Biochemist: The target is a bacterial protein with a PD(D/E)XK endonuclease domain: MSYYNTNLASEFYVLSILHRLGADANLTLGNKKSVDIAVVKDAGNSVTVDVKGLAGKTSWPVDNVKEAKRNHYLVFVSYLGKISEPEVLPEVYVIPSGQVAKFTYHSPNGKRKVVPLGTLRKDAKKYKDAWHFIT

The starting design is a 73-residue minibinder: MTAYEKFLKITLKIFRELIKDVEDEEEKEKYLELAREFAADFYQYYGKEPLTLEDIKDAAFLAYKSAKAELEQ

Predicted complex (target, then binder):
Amino acid sequence: MSYYNTNLASEFYVLSILHRLGADANLTLGNKKSVDIAVVKDAGNSVTVDVKGLAGKTSWPVDNVKEAKRNHYLVFVSYLGKISEPEVLPEVYVIPSGQVAKFTYHSPNGKRKVVPLGTLRKDAKKYKDAWHFIT
Amino acid sequence: MTAYEKFLKITLKIFRELIKDVEDEEEKEKYLELAREFAADFYQYYGKEPLTLEDIKDAAFLAYKSAKAELEQ
């Protein structure tokens, strides 16, 4: 269960894609909370990225997602229950942090928040594979 | 019975009440399959600490929302 560390796998997957697309992307190595990757863009623009991994195919926990910030994105990565099958590509959504709330469901006791994959598939199609936001 | 199996049993018991008005047996089984998948994901993320009854109620409600989102898309 814990051997593949879903979050670590997702951070490296996102980093790999960003470099293949020519982005100046760097891991933060835990120096900044809720920022896994920093991307330096042209014209003094920069973006920060929080990567959310899901081994299965149901919902991402987003309890620790902070308020929306300009130039801050969440990248949702689901391995669709096939994380141990390297040939299977994950499903990915790149979402501005200010838009995440519209896809978020709060638990009845208020302790937990999730983003369902089914919700993203239905309502967030424009964010699917939307690497251009952070490249 | 493992801690996970106890968690799953109670979660599904609550979940069945949430879907009691689903009339179609095939649809009800789809809900239950998705709830089992959600319970596994939930426990993998949150189950390192003992789960209270309130946590299990949350799991069942979130499982319902996750399953509904999947079946309605």
């Amino acid at each position: 269960m814990s051997y593949y560390n879903t979050n670590l796998a997702s951070e490296f997957y996102v980093l790999s894609i960003l470099h293949r697309l020519g982005a100046d992307a760097n891991l933060t190595l835990g120096n900044k909370k809720s920022v896994d990757i920093a991307v330096v863009k042209d014209a003094g623009n920069s973006v920060t990225v929080d990567v959310k991994g899901l081994a299965g195919k149901t919902s991402w926990p987003v309890d620790n997602v902070k308020e929306a910030k300009r130039n801050h994105y969440l990248v949702f990565v689901s391995y669709l229950g096939k994380i141990s099958e390297p040939e299977v590509l994950p499903e990915v959504y790149v979402i501005p942090s200010g838009q995440v709330a519209k896809f978020t469901y709060h638990s009845p006791n208020g302790k937990r928040k999730v983003v369902p994959l089914g919700t993203l598939r239905k309502d967030a199609k424009k964010y699917k594979d939307a690497w251009h936001f952070i490249t | 019975m493992t801690a996970y199996e106890k968690f799953l049993k109670i979660t599904l018991k609550i979940f069945r009440e949430l879907i009691k008005d689903v009339e179609d047996e095939e649809e009800k089984e789809k809900y239950l399959e998705l709830a089992r998948e959600f319970a596994a994901d939930f426990y993998q993320y949150y189950g390192k600490e003992p789960l209270t009854l309130e946590d299990i109620k949350d799991a069942a409600f979130l499982a319902y929302k996750s399953a509904k989102a999947e079946l309605e898309q």

How does it sit?

Structural biologist: The structures and binding outcomes here are all computer predictions, with nothing measured. The binder lays two helices against the target. Helix 2 runs past target K57, T58, P61 and D63. Helix 3 follows the target loop from Y105 to R112 and reaches target R121. Both helices contact target R112, through binder F42, Y46, D55 and D58.

Biochemist: Binder Q44, on helix 2, only grazes target Y4 and A55. What does Q44W do to affinity?

Structural biologist: It lowers predicted affinity sharply. The variant has no reliable placement on the target, so I can't describe new contacts. Perhaps this edge has no room for an indole. The starting design remains the baseline.

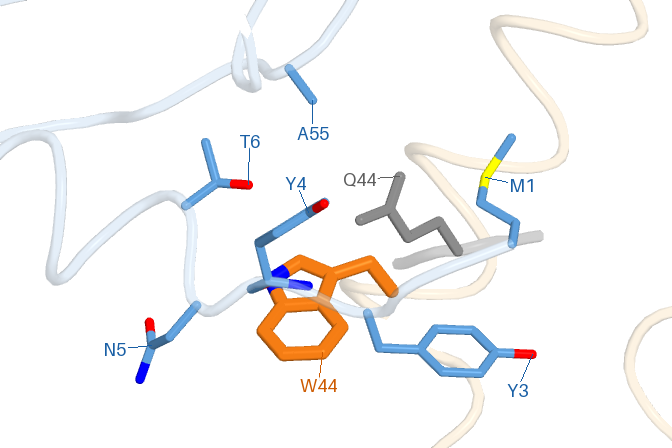
Q44W near target Y3, Y4 and A55, with the old side chain gray, the new one orange and target residues blue. Throughout, dashed lines are the polar contacts of just the one model drawn; the description keeps to bonds found in a majority of the models.

Biochemist: Binder E70, on helix 3, forms a salt bridge with target R121. Would E70W disrupt binding?

Structural biologist: No, it greatly enhances predicted binding and becomes the baseline. The tryptophan lies against target K57, L117 and R121. Its broad ring probably covers the leucine and the hydrocarbon stems of the two basic residues, outweighing an exposed salt bridge. Binder E37 also gains a hydrogen bond to the backbone of target K57, while binder D41 loses one to target T58.

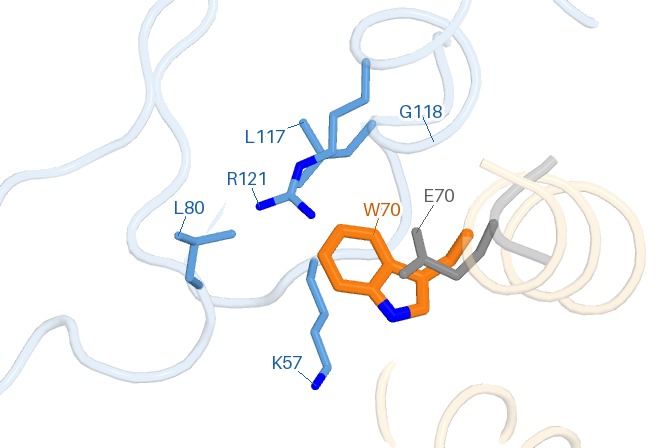
E70W with target K57, L117 and R121.

Biochemist: Binder Q73, the terminal residue, rests on target G118 and R121. Is my colleague right that Q73F binds more poorly than the baseline?

Structural biologist: Yes, according to the prediction. The phenylalanine keeps target R121 but loses G118, so a rigid ring may fit this spot less well than flexible glutamine.

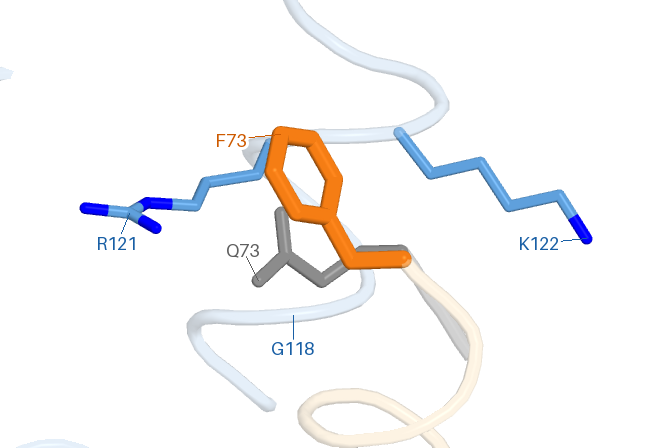
Q73F beside target G118 and R121.

Biochemist: Binder S66, on helix 3, touches target T58 and hydrogen-bonds to S59. Is S66E deleterious?

Structural biologist: Yes, severely so in the model. Glutamate contacts target T58 and P116, but the bond to S59 goes, and binder F38 and F42 lose their packing. A longer, charged side chain probably crowds a site that suits a small hydroxyl.

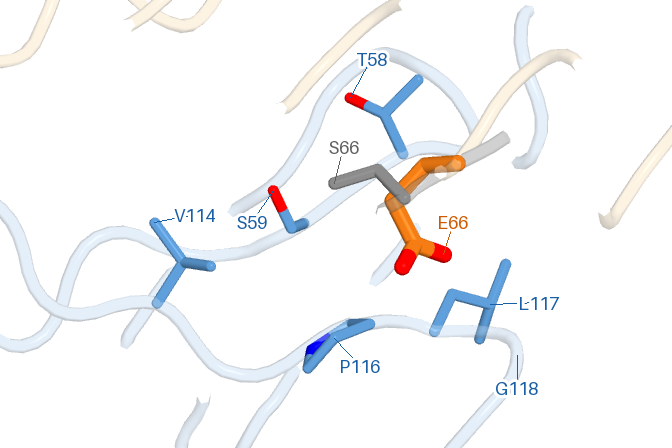
S66E among target T58, S59 and P116.

Biochemist: Binder E37, on helix 2, meets target G56 and T58 and bonds to the K57 backbone. How does E37H look for binding?

Structural biologist: Poor; predicted binding deteriorates. Histidine only brushes target T58. It likely lacks the reach and geometry with which the carboxylate accepts a hydrogen bond from this loop.

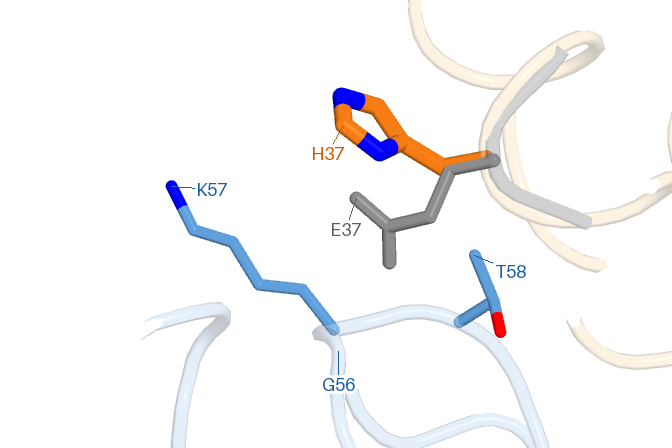
E37H at target G56, K57 and T58.

Biochemist: Next door, binder F38 leans on target T58. What does F38Y do to affinity?

Structural biologist: It lowers the computed affinity. Tyrosine still meets target T58, and binder D41 gains contacts there, but binder E37 loses target G56 and K57, and binder S66 loses T58. The added hydroxyl may nudge the helices into a less favorable fit around the loop.

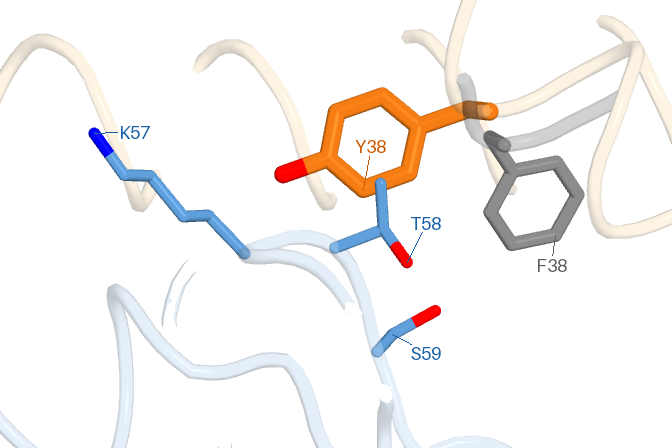
F38Y near target K57, T58 and S59.

Biochemist: Binder K65, on helix 3, lies against target Y105. Would K65V disrupt binding?

Structural biologist: No, it enhances modelled binding, and the baseline now carries K65V with E70W. Valine keeps the contact with target Y105, and binder W70 now also reaches target L80. A compact, uncharged group may suit the aromatic ring better than mobile lysine, though the gain could also come from the tryptophan's fit.

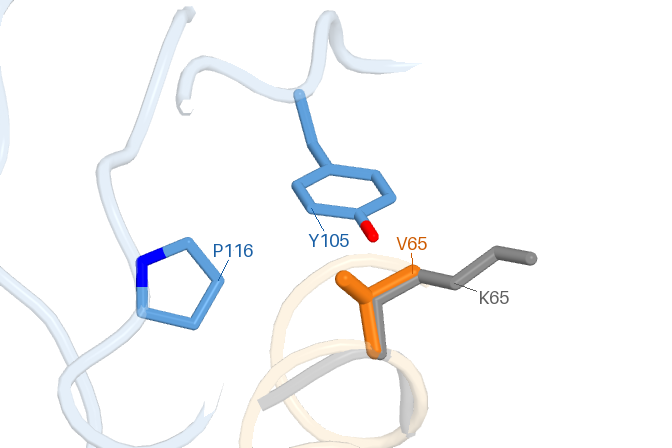
K65V beside target Y105 and P116.

Biochemist: So binder W70 touches target K57, L80, L117 and R121. My colleague expects W70M to bind more poorly than the baseline. Do you agree?

Structural biologist: Yes, predicted binding is weaker. Methionine holds target L117 and R121 but misses K57 and L80. It is hydrophobic, but apparently too slender to cover the patch.

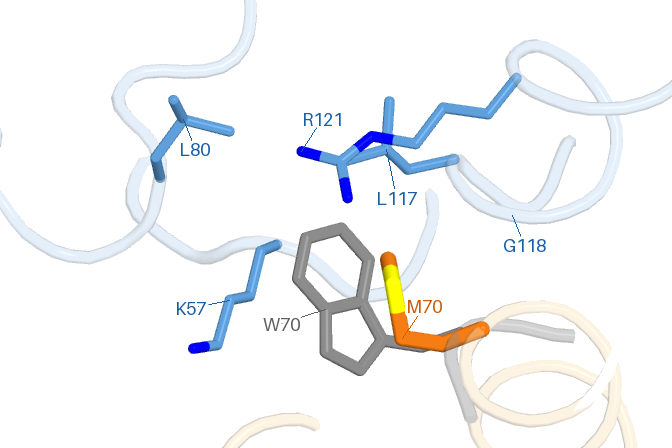
W70M with target K57, L80, L117 and R121.

Biochemist: W70E trades the tryptophan on that same patch for the original glutamate, keeping binder V65. Is that swap deleterious?

Structural biologist: Yes, the computed loss is large. The salt bridge to target R121 returns, but the packing across the patch disappears. This suggests that nonpolar coverage is worth more here than charge pairing.

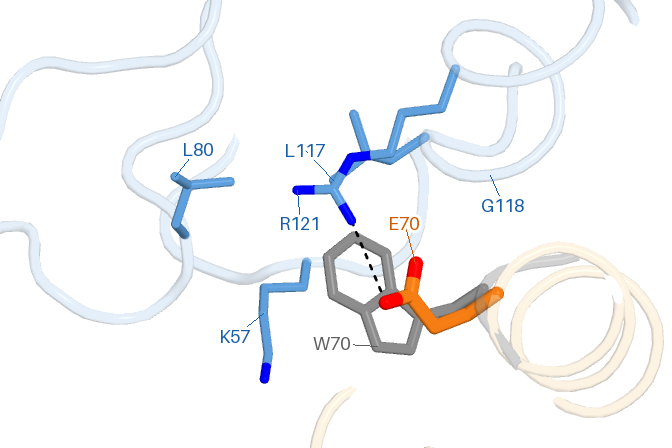
W70E facing target K57, L80, L117 and R121.

Biochemist: Binder F42, on helix 2, presses against target R112. How does F42V look?

Structural biologist: Very poor; predicted binding falls steeply. Valine makes no lasting contact with the target, and binder E37 loses its bonds to the backbone of target K57 and T58. The ring probably supplies both the reach to the arginine and support for the helix's position.

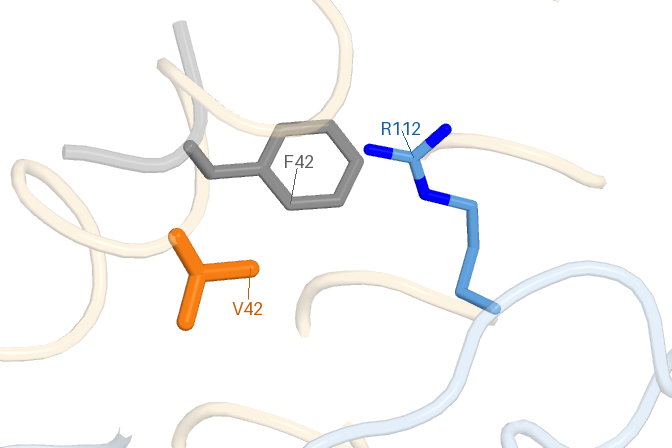
F42V next to target R112.

Biochemist: A turn along, binder Y46 also contacts target R112 and hydrogen-bonds to target D63. What does Y46I do to affinity?

Structural biologist: It is expected to lower it greatly. Isoleucine only skims target R112 and has no hydroxyl for D63, and binder E37 again loses its backbone bonds. Tyrosine seems to do two jobs, though this swap can't tell us which matters more.

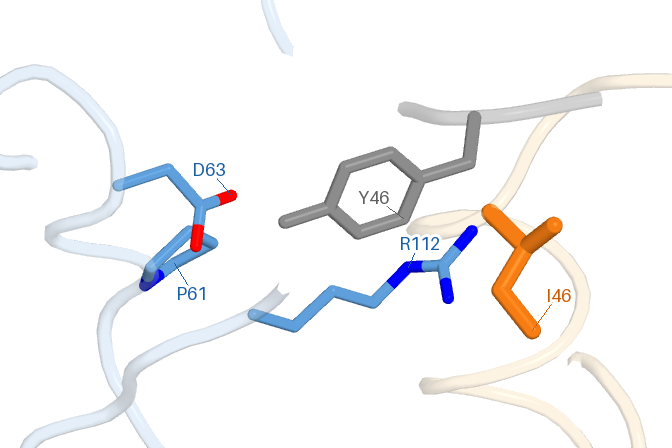
Y46I with target P61, D63 and R112.

Biochemist: Binder L62, on helix 3, sits against target S107 and V114. Would L62V disrupt binding?

Structural biologist: Yes, modelled binding weakens. Valine keeps both partners and adds target Y105, so its own contacts don't explain the loss. Binder D58 stops packing against target S107, and binder E37 loses target T58, which may reflect slightly different seating.

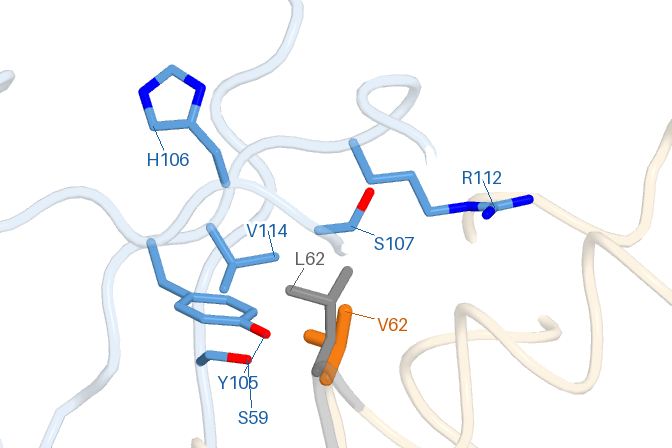
L62V among target Y105, S107 and V114.

Biochemist: Binder D58, on helix 3, hydrogen-bonds to target S107 and N109 and forms a salt bridge with R112. Does D58W bind more poorly than the baseline, as my colleague thinks?

Structural biologist: Yes, far more poorly in the prediction. Tryptophan lies against target R112 and V114, but the polar network is gone and the binder shifts position. A bulky ring probably can't stand in for a small carboxylate that ties several loop residues together.

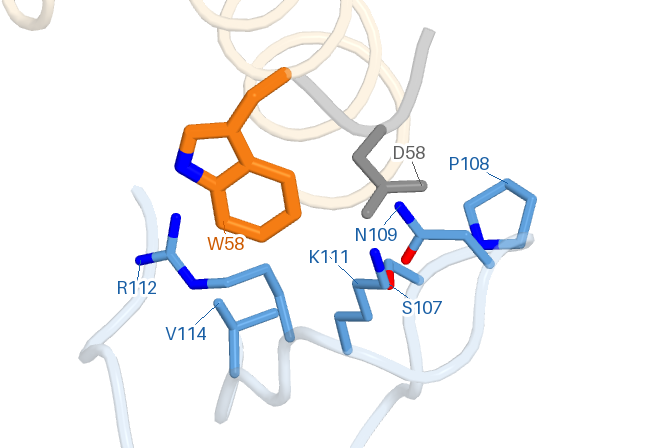
D58W near target S107, N109, R112 and V114.

Biochemist: Binder A69, on helix 3, nestles against target P116 and G118. Is A69E deleterious?

Structural biologist: Yes, it is predicted to be. Glutamate gains hydrogen bonds to target Y105 and T119 and a salt bridge to K122. However, target R112 loses its salt bridge with binder D58 and its packing with binder D55. The new bonds may not repay those losses and the cost of stripping water from a carboxylate.

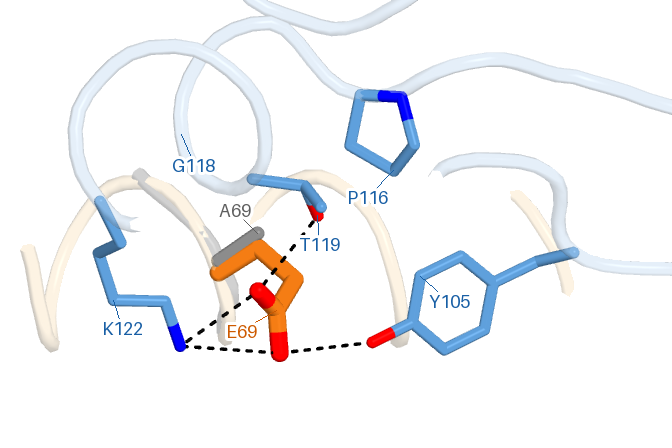
A69E with target Y105, P116, G118, T119 and K122.

Biochemist: Binder W70 still spans target K57, L80, L117 and R121. How does W70I look?

Structural biologist: Poor; computed binding declines. Isoleucine reaches only target L117 and G118, and binder Q73 loses its target contacts. As with methionine, a smaller hydrophobe seems to recover only part of what the indole offers, although both cost less than glutamate.

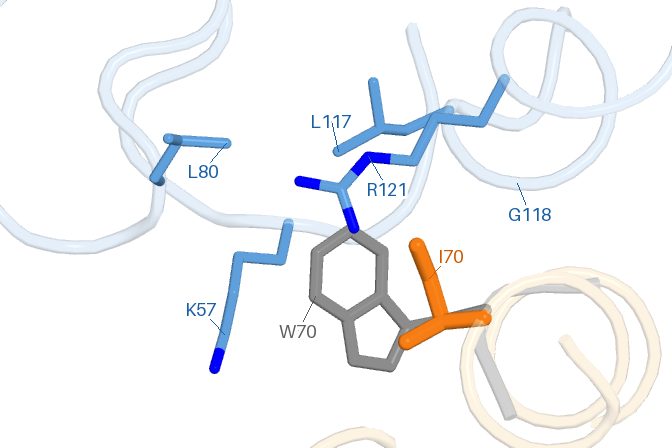
W70I beside target K57, L80, L117, G118 and R121.

Biochemist: Binder Y45, on helix 2, rests on target Y3 and P61. What does Y45F do to affinity?

Structural biologist: It lowers predicted affinity. Phenylalanine keeps target P61 but loses Y3, with no contact changes elsewhere. The hydroxyl probably provides the extra reach toward the target's N-terminus.

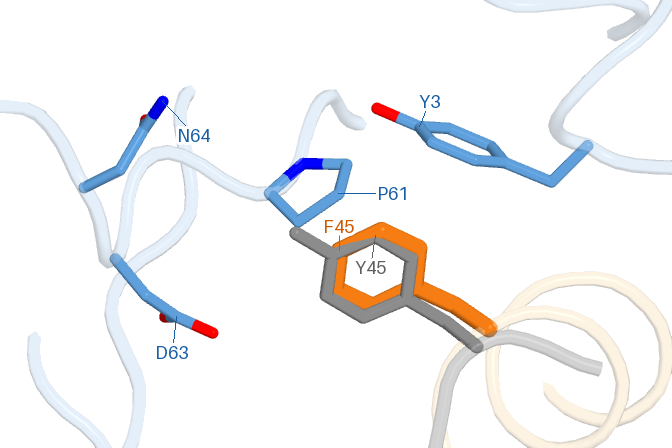
Y45F near target Y3 and P61.

Biochemist: Back at binder D58, with its bonds to target S107, N109 and R112, would D58Y disrupt binding?

Structural biologist: Yes, modelled binding is badly disrupted. Tyrosine hydrogen-bonds to target R112 and touches V114, but the salt bridge and the bonds to S107 and N109 vanish, and the binder moves. Both aromatics tried here suggest that the site prefers aspartate's small size, its charge, or both.

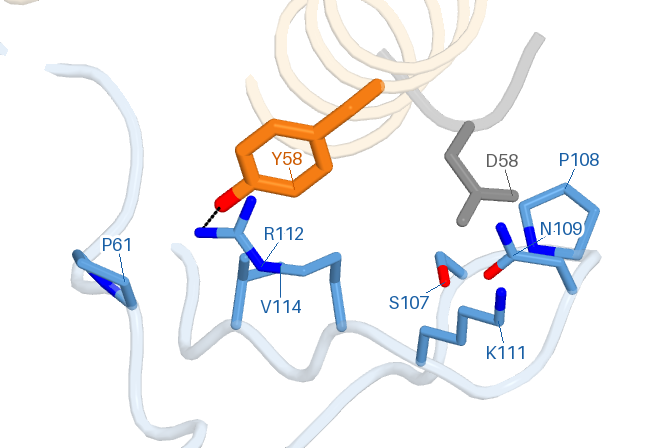
D58Y among target S107, N109, R112 and V114.

Biochemist: Which design comes out best overall?

Structural biologist: The one carrying E70W and K65V, which has a confidently modelled interface and is predicted to bind far better than the start: MTAYEKFLKITLKIFRELIKDVEDEEEKEKYLELAREFAADFYQYYGKEPLTLEDIKDAAFLAYVSAKAWLEQ

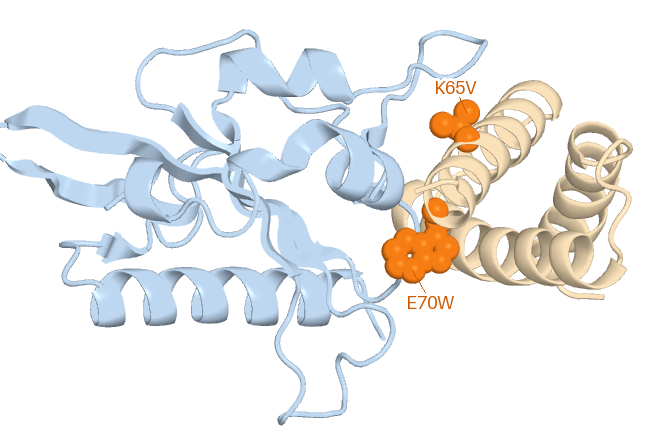
The whole final complex, with the target pale blue, the binder pale orange and the changed side chains, V65 and W70, as orange spheres.

Biochemist: What does this target want from a binder?

Structural biologist: The predictions favor a broad aromatic at binder position 70, covering target K57, L80, L117 and R121. They also favor surrounding target R112 with binder F42, Y46 and D58, with the tyrosine bonding to target D63 and the aspartate to target S107 and N109.

Along binder helix 3, they prefer leucine at 62, valine at 65 against target Y105, serine at 66 for target S59 and alanine at 69, followed by glutamine at 73. On helix 2, they prefer glutamate at 37 for the target's loop backbone, phenylalanine at 38 and tyrosine at 45.

They argue against tryptophan at binder position 44, aromatics at 58, glutamate at 66, 69 or 70, and smaller aliphatic groups in place of the rings at 42, 46 and 70. Extra contacts alone don't ensure better predicted binding, especially when they come at the expense of those around target R112.